User: The target is PqqD, coenzyme PQQ synthesis protein D from Salinibacter, and the binder is a nanobody.

Target sequence: METTMIDESSVVVAADHQTSTEVDGESVILDLEEGVYYGLNPMGARIWSKIQEPTAVEEITGAITAEYDVSAERCREDVLSLLRDLKENELIEIAE

Starting nanobody: EVQLVESGGGLVQAGGSLRLSCVASGITDEYPTLAWYRQPPGNERDWVATISKLMTGYADSVKGRFTVSRDNAKNTLYLQMNSLEPEDTATYYCWDYEHDIWGQGTLVTVSS

Where does the nanobody sit?

Advisor: It lies along a target strand that includes V36 through L40, continues past loop residue N41, and meets helices bearing G44, R74, D78, L82, D85 and E88. Its CDR2 loop makes most of the contacts. Numbering is sequential along each chain, without an antibody scheme, and mutated positions always belong to the binder. The structures and binding effects may be plausible, but all are computed rather than measured.

User: Is M to L at position 55 worth pursuing for binding?

Advisor: No, it is predicted to bind worse. This CDR2 methionine nestles among target Y38, L40, L82, D85 and L86. With leucine, the complex cannot be placed reliably. A flexible, unbranched chain may suit this largely hydrophobic patch better.

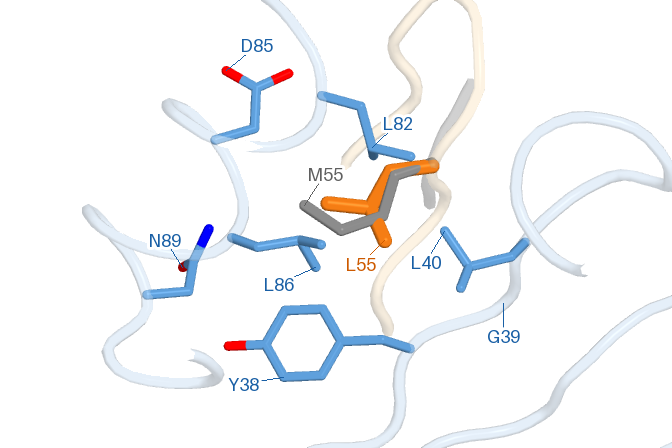
M to L at position 55 near target Y38, L40 and L82, with the old side chain gray, the new one orange and target residues blue. Each close-up shows one of several predicted models, with close polar atoms joined by dashes; the text goes by what most predictions agree on, which may be fewer bonds.

User: Is Y to N at position 58 deleterious?

Advisor: No, it is predicted to be about neutral, so the starting design stays. Asparagine gives up this CDR2 tyrosine's packing against target Y37 but keeps the backbone hydrogen bond to it. The ring seems dispensable in this design.

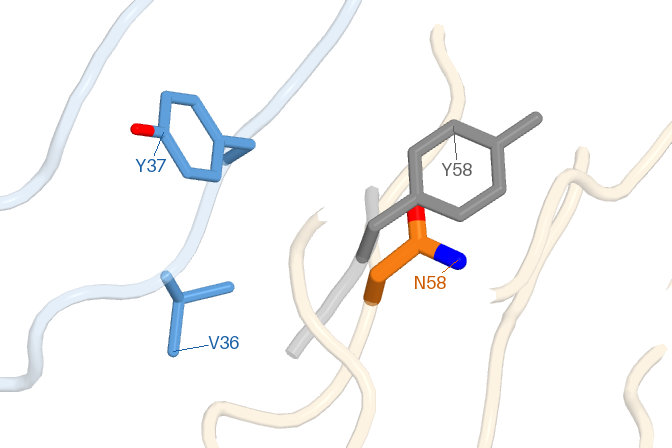
Y to N at position 58, beside target V36 and Y37.

User: Should I expect M to L at position 55 with Y to A at position 58 to leave binding intact, or change it?

Advisor: Expect a change for the worse. No trustworthy arrangement emerges, so the contacts with the target's hydrophobic patch and Y37 cannot be assessed. Leucine is already unfavorable alone, leaving alanine's share unknown.

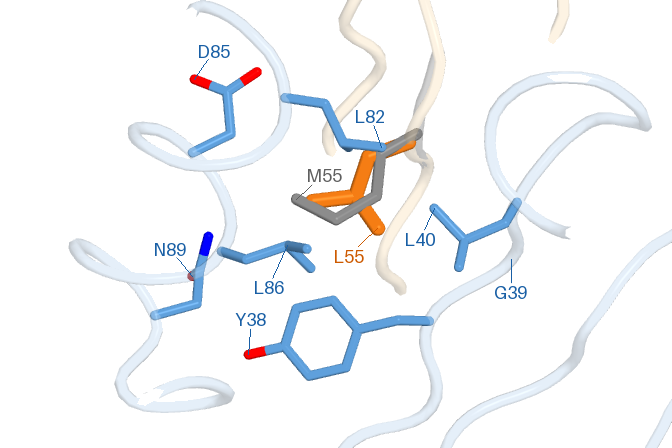
The pair's M to L at position 55, near target Y38, L40 and L82.

User: Is the mutant with G to S at position 57 worth pursuing?

Advisor: Yes, it is predicted to bind far better and becomes the best design so far. Glycine only grazes target Y37 and Y38, whereas serine rests against Y38. It probably fills a small gap and may also steady this stretch of CDR2.

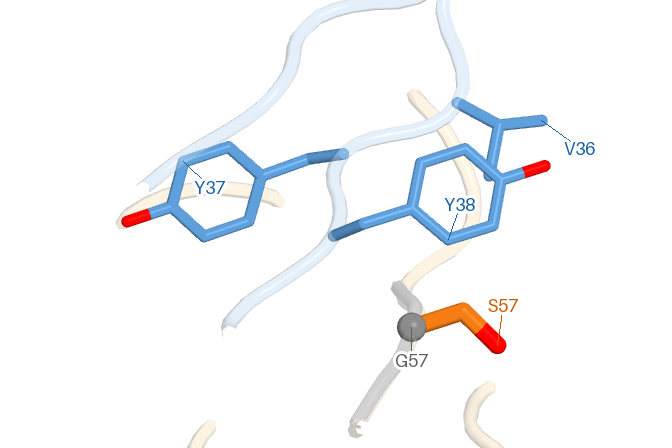
G to S at position 57, near target Y37 and Y38.

User: With that serine in place, does Y to V at position 58 harm binding?

Advisor: Yes, the prediction is worse. The backbone bond to target Y37 survives, but the side-chain packing disappears. Asparagine tolerates that loss in the starting design, so valine's shape or the new neighboring serine may matter.

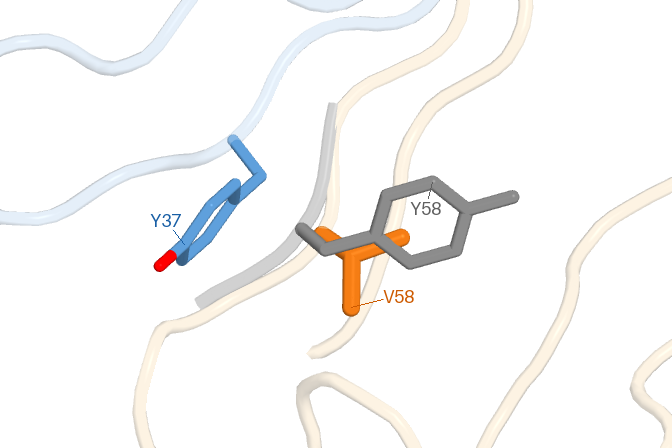
Y to V at position 58, beside target Y37.

User: Would Y to T at position 58 preserve binding or alter it?

Advisor: It is predicted to weaken it. Threonine likewise retains only the backbone bond to target Y37. It resembles valine with a hydroxyl replacing a methyl, and that polarity offers no apparent rescue.

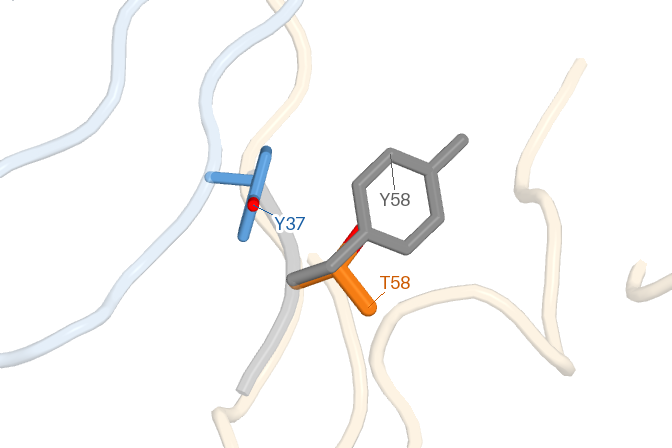
Y to T at position 58, beside target Y37.

User: Is L to T at position 54 worth pursuing?

Advisor: No, modelled binding is worse. This CDR2 leucine forms a backbone hydrogen bond with target N41 and fits among N41, M43, G44, D78 and L82. Threonine instead touches S81 and L82 and hydrogen-bonds to D85, while binder Y97 loses its bond to target E88. The shorter, polar side chain seems unable to hold the original position.

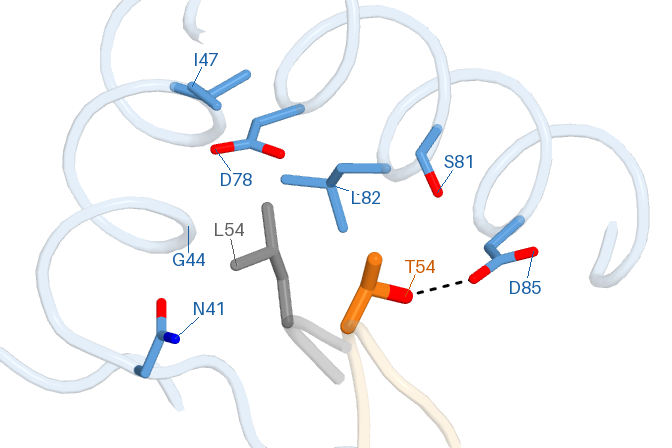
L to T at position 54, among target N41, S81, L82 and D85.

User: Is L to P at position 54 deleterious?

Advisor: Yes, severely so in the prediction, and the binding geometry becomes uncertain. Proline has no backbone NH and restricts the chain's shape, which could disrupt both the pairing with target N41 and the fit in the pocket.

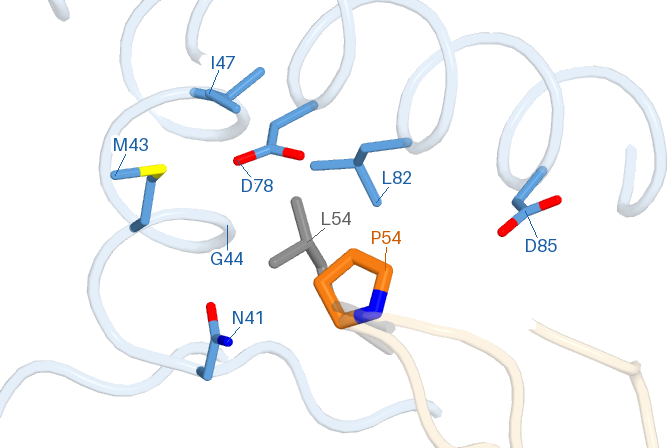
L to P at position 54, near target N41, G44 and L82.

User: Should I expect Y to I at position 58 to change binding?

Advisor: Yes, expect it to worsen. Isoleucine keeps the backbone bond to target Y37 without replacing the ring's packing. Like valine and threonine, it branches right beside the backbone, a shape that may fit poorly here.

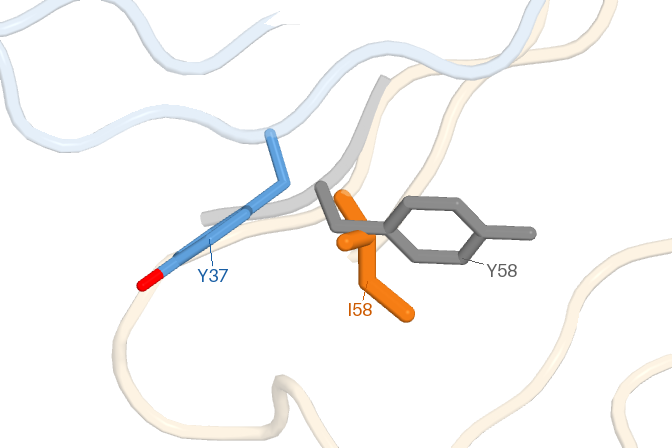
Y to I at position 58, beside target Y37.

User: Is it worth combining L to D at position 54 with M to L at position 55?

Advisor: No, predicted binding is far worse. Aspartate keeps the backbone bond to target N41 and adds another hydrogen bond there, but abandons M43, G44, D78 and L82. Leucine touches target Y38, L40 and L86 while losing L82 and D85, and binder Y97 loses target E88. A negative charge near target D78 is plausibly costly, though this mutant cannot apportion the loss.

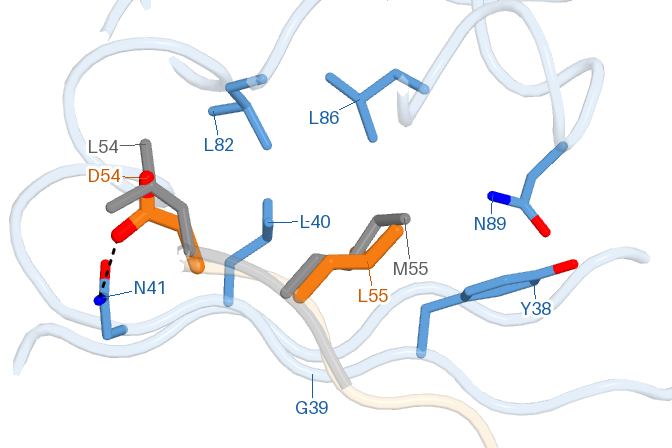
L to D at position 54 and M to L at position 55, near target Y38, L40 and N41.

User: Is S to N at position 57 harmful?

Advisor: Yes, it is predicted to be far worse. Serine's contact with target Y38 gives way to a complex with no dependable placement. The space may be too tight for asparagine.

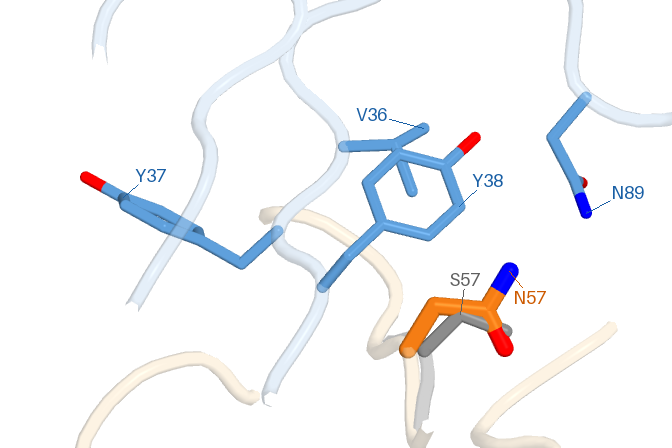
S to N at position 57, near target Y37 and Y38.

User: Does T to I at position 56 leave binding intact?

Advisor: No, computed binding is worse. Both residues pair with target G39 backbone to backbone, but this CDR2 threonine also bonds to that backbone through its hydroxyl. Isoleucine cannot, which likely explains the decline.

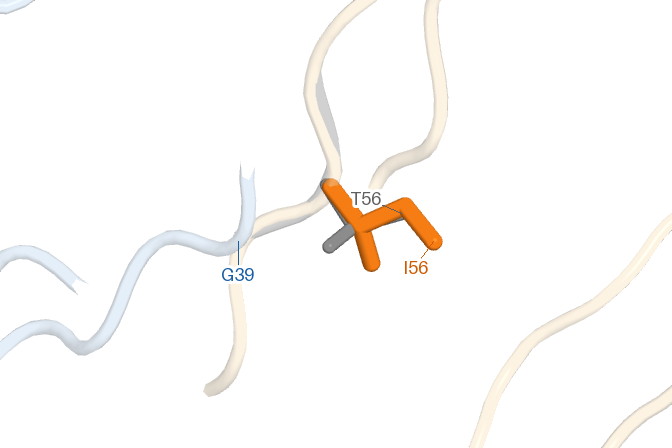
T to I at position 56, beside target G39.

User: Is S to H at position 52 with Y to R at position 97 worth pursuing?

Advisor: Yes, this mutant is predicted to bind better and is now the best design so far. In CDR2, histidine leans against target D85, where serine makes a hydrogen bond. In CDR3, arginine replaces tyrosine's hydrogen bond to target E88 with a salt bridge. Both plausibly suit this acidic helix, but neither can be credited alone.

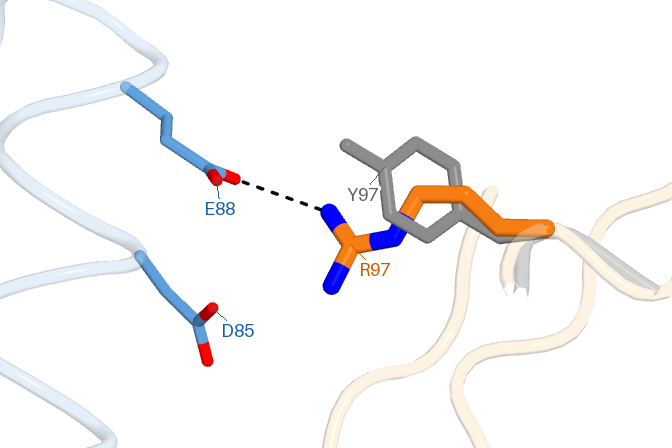
The pair's Y to R at position 97, near target D85 and E88.

User: Are D to E at position 29 and H to G at position 52 deleterious together?

Advisor: Yes, predicted binding is far worse. Position 29, in CDR1, has no consistent target contact with either residue, while glycine forfeits histidine's contact with target D85. That makes position 52 the likelier cause, although the pair does not prove it.

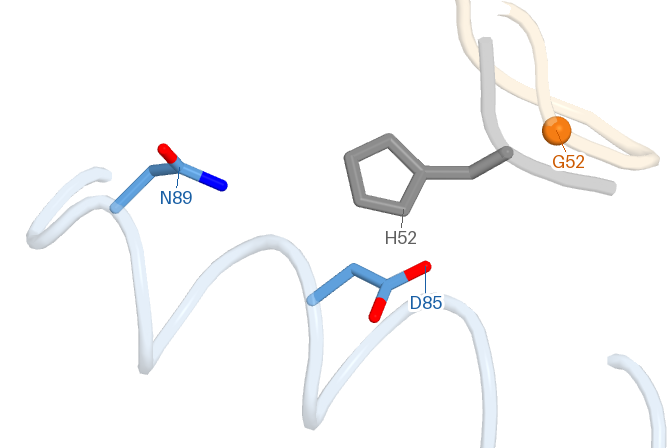
The pair's H to G at position 52, near target D85 and N89.

User: With H52 and R97 in the binder, should I expect Y to I at position 58 to change binding?

Advisor: Expect it to worsen here too. Only the backbone bond to target Y37 remains at this position, and binder T56 loses its side-chain bond to target G39. Binder D60 gains contact with target Y37 and binder R97 forms a salt bridge with target D85, apparently without compensating.

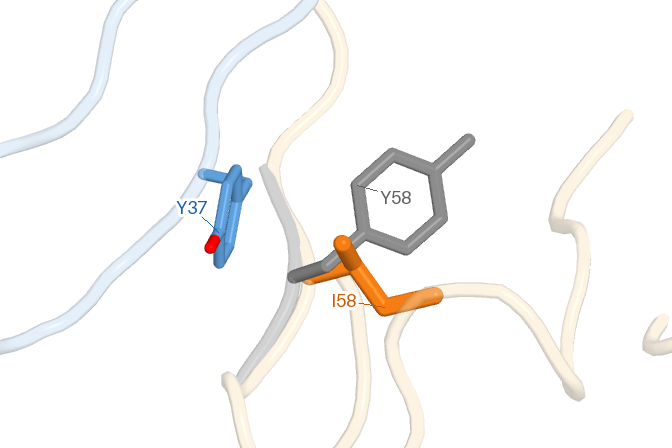
Y to I at position 58, next to target Y37.

User: Is K to S at position 53 worth pursuing?

Advisor: No, it is predicted to bind far worse. This CDR2 lysine lies against target D78 and forms a salt bridge with it, despite the like charge of target R74 nearby. Serine only brushes D78, S81 and D85. Binder Y31 gains a hydrogen bond to target R74, while binder E30 comes close to the similarly charged target E77. Lysine's reach and charge appear to outweigh its repulsion from R74.

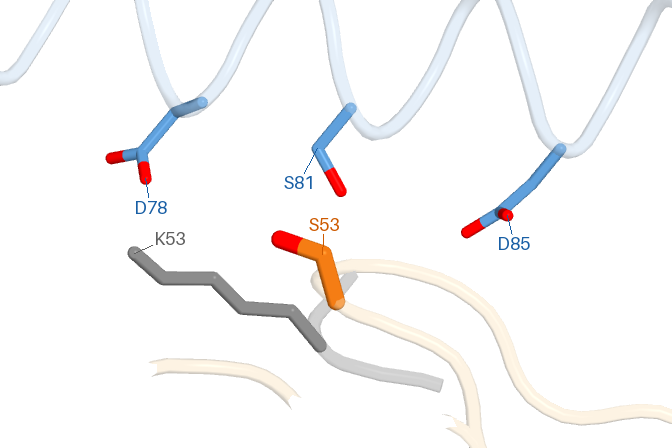
K to S at position 53, near target D78, S81 and D85.

User: Is L to M at position 54 deleterious?

Advisor: No, it is predicted to be advantageous and becomes the best design so far. Methionine keeps the backbone bond to target N41 and the same packing partners, N41, M43, G44, D78 and L82. Binder M55 actually loses contact with target L82 and L86, so the contacts do not explain the gain. A flexible chain may simply fit more comfortably.

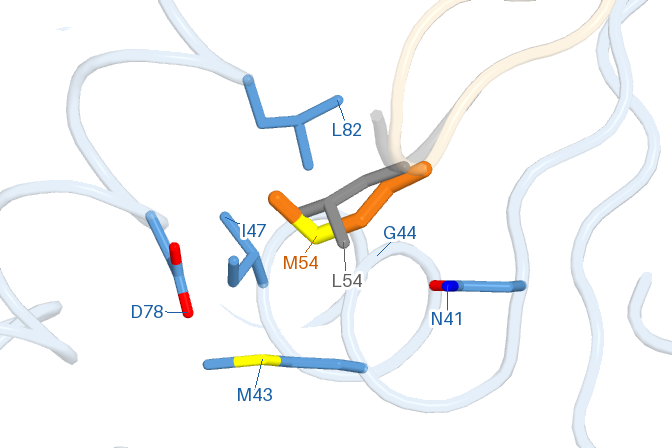
L to M at position 54, among target N41, M43, G44, D78 and L82.

User: From there, would H to G at position 52 alone preserve binding or change it?

Advisor: It makes predicted binding far worse. Histidine here both touches and hydrogen-bonds to target D85, while glycine makes no lasting contact. Binder R97 gains a salt bridge to D85, but that seems a poor substitute. Glycine may also loosen CDR2.

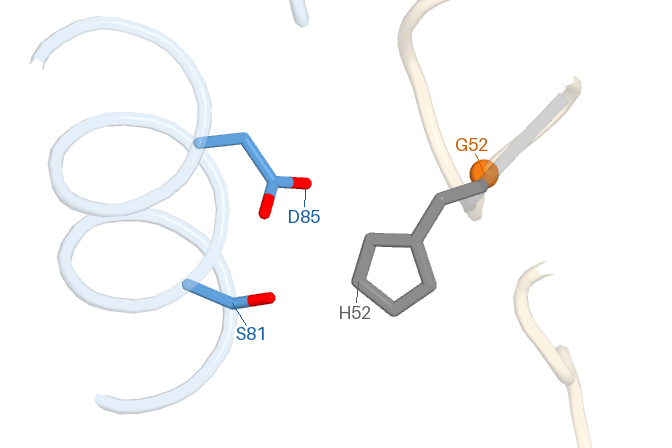
H to G at position 52, near target S81 and D85.

User: Which design is best overall?

Advisor: It carries S to H at position 52, L to M at position 54, G to S at position 57 and Y to R at position 97. It is predicted to bind far better than the start, with a confidently modelled interface.

Final nanobody: EVQLVESGGGLVQAGGSLRLSCVASGITDEYPTLAWYRQPPGNERDWVATIHKMMTSYADSVKGRFTVSRDNAKNTLYLQMNSLEPEDTATYYCWDREHDIWGQGTLVTVSS

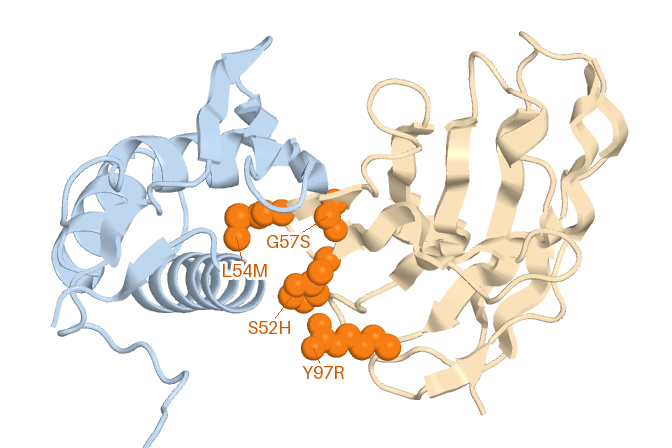
The whole final complex, with the target pale blue, the binder pale orange and side chains that differ from the start as orange spheres.

User: What does this target want from a binder?

Advisor: The predictions favor a CDR2 whose backbone pairs with target N41, G39 and Y37 through positions 54, 56 and 58. They prefer flexible, hydrophobic methionines at 54 and 55, threonine's hydroxyl at 56 and a small serine at 57. Tyrosine suits 58, though asparagine is tolerated in the starting design.

Along the acidic helix, they favor lysine at 53 for target D78 and histidine at 52 for target D85, alongside arginine at 97 for target E88, whose separate contribution is untested. Binder E30 and Y31 meet target R74, and framework W47 and K63 touch target V36 and Y37, but no mutant probes those positions.

The predictions argue against glycine at 52, serine at 53, threonine or proline at 54, and leucine at 55, alone or with aspartate at 54. They also disfavor isoleucine at 56, glycine or asparagine at 57, and valine, threonine or isoleucine at 58.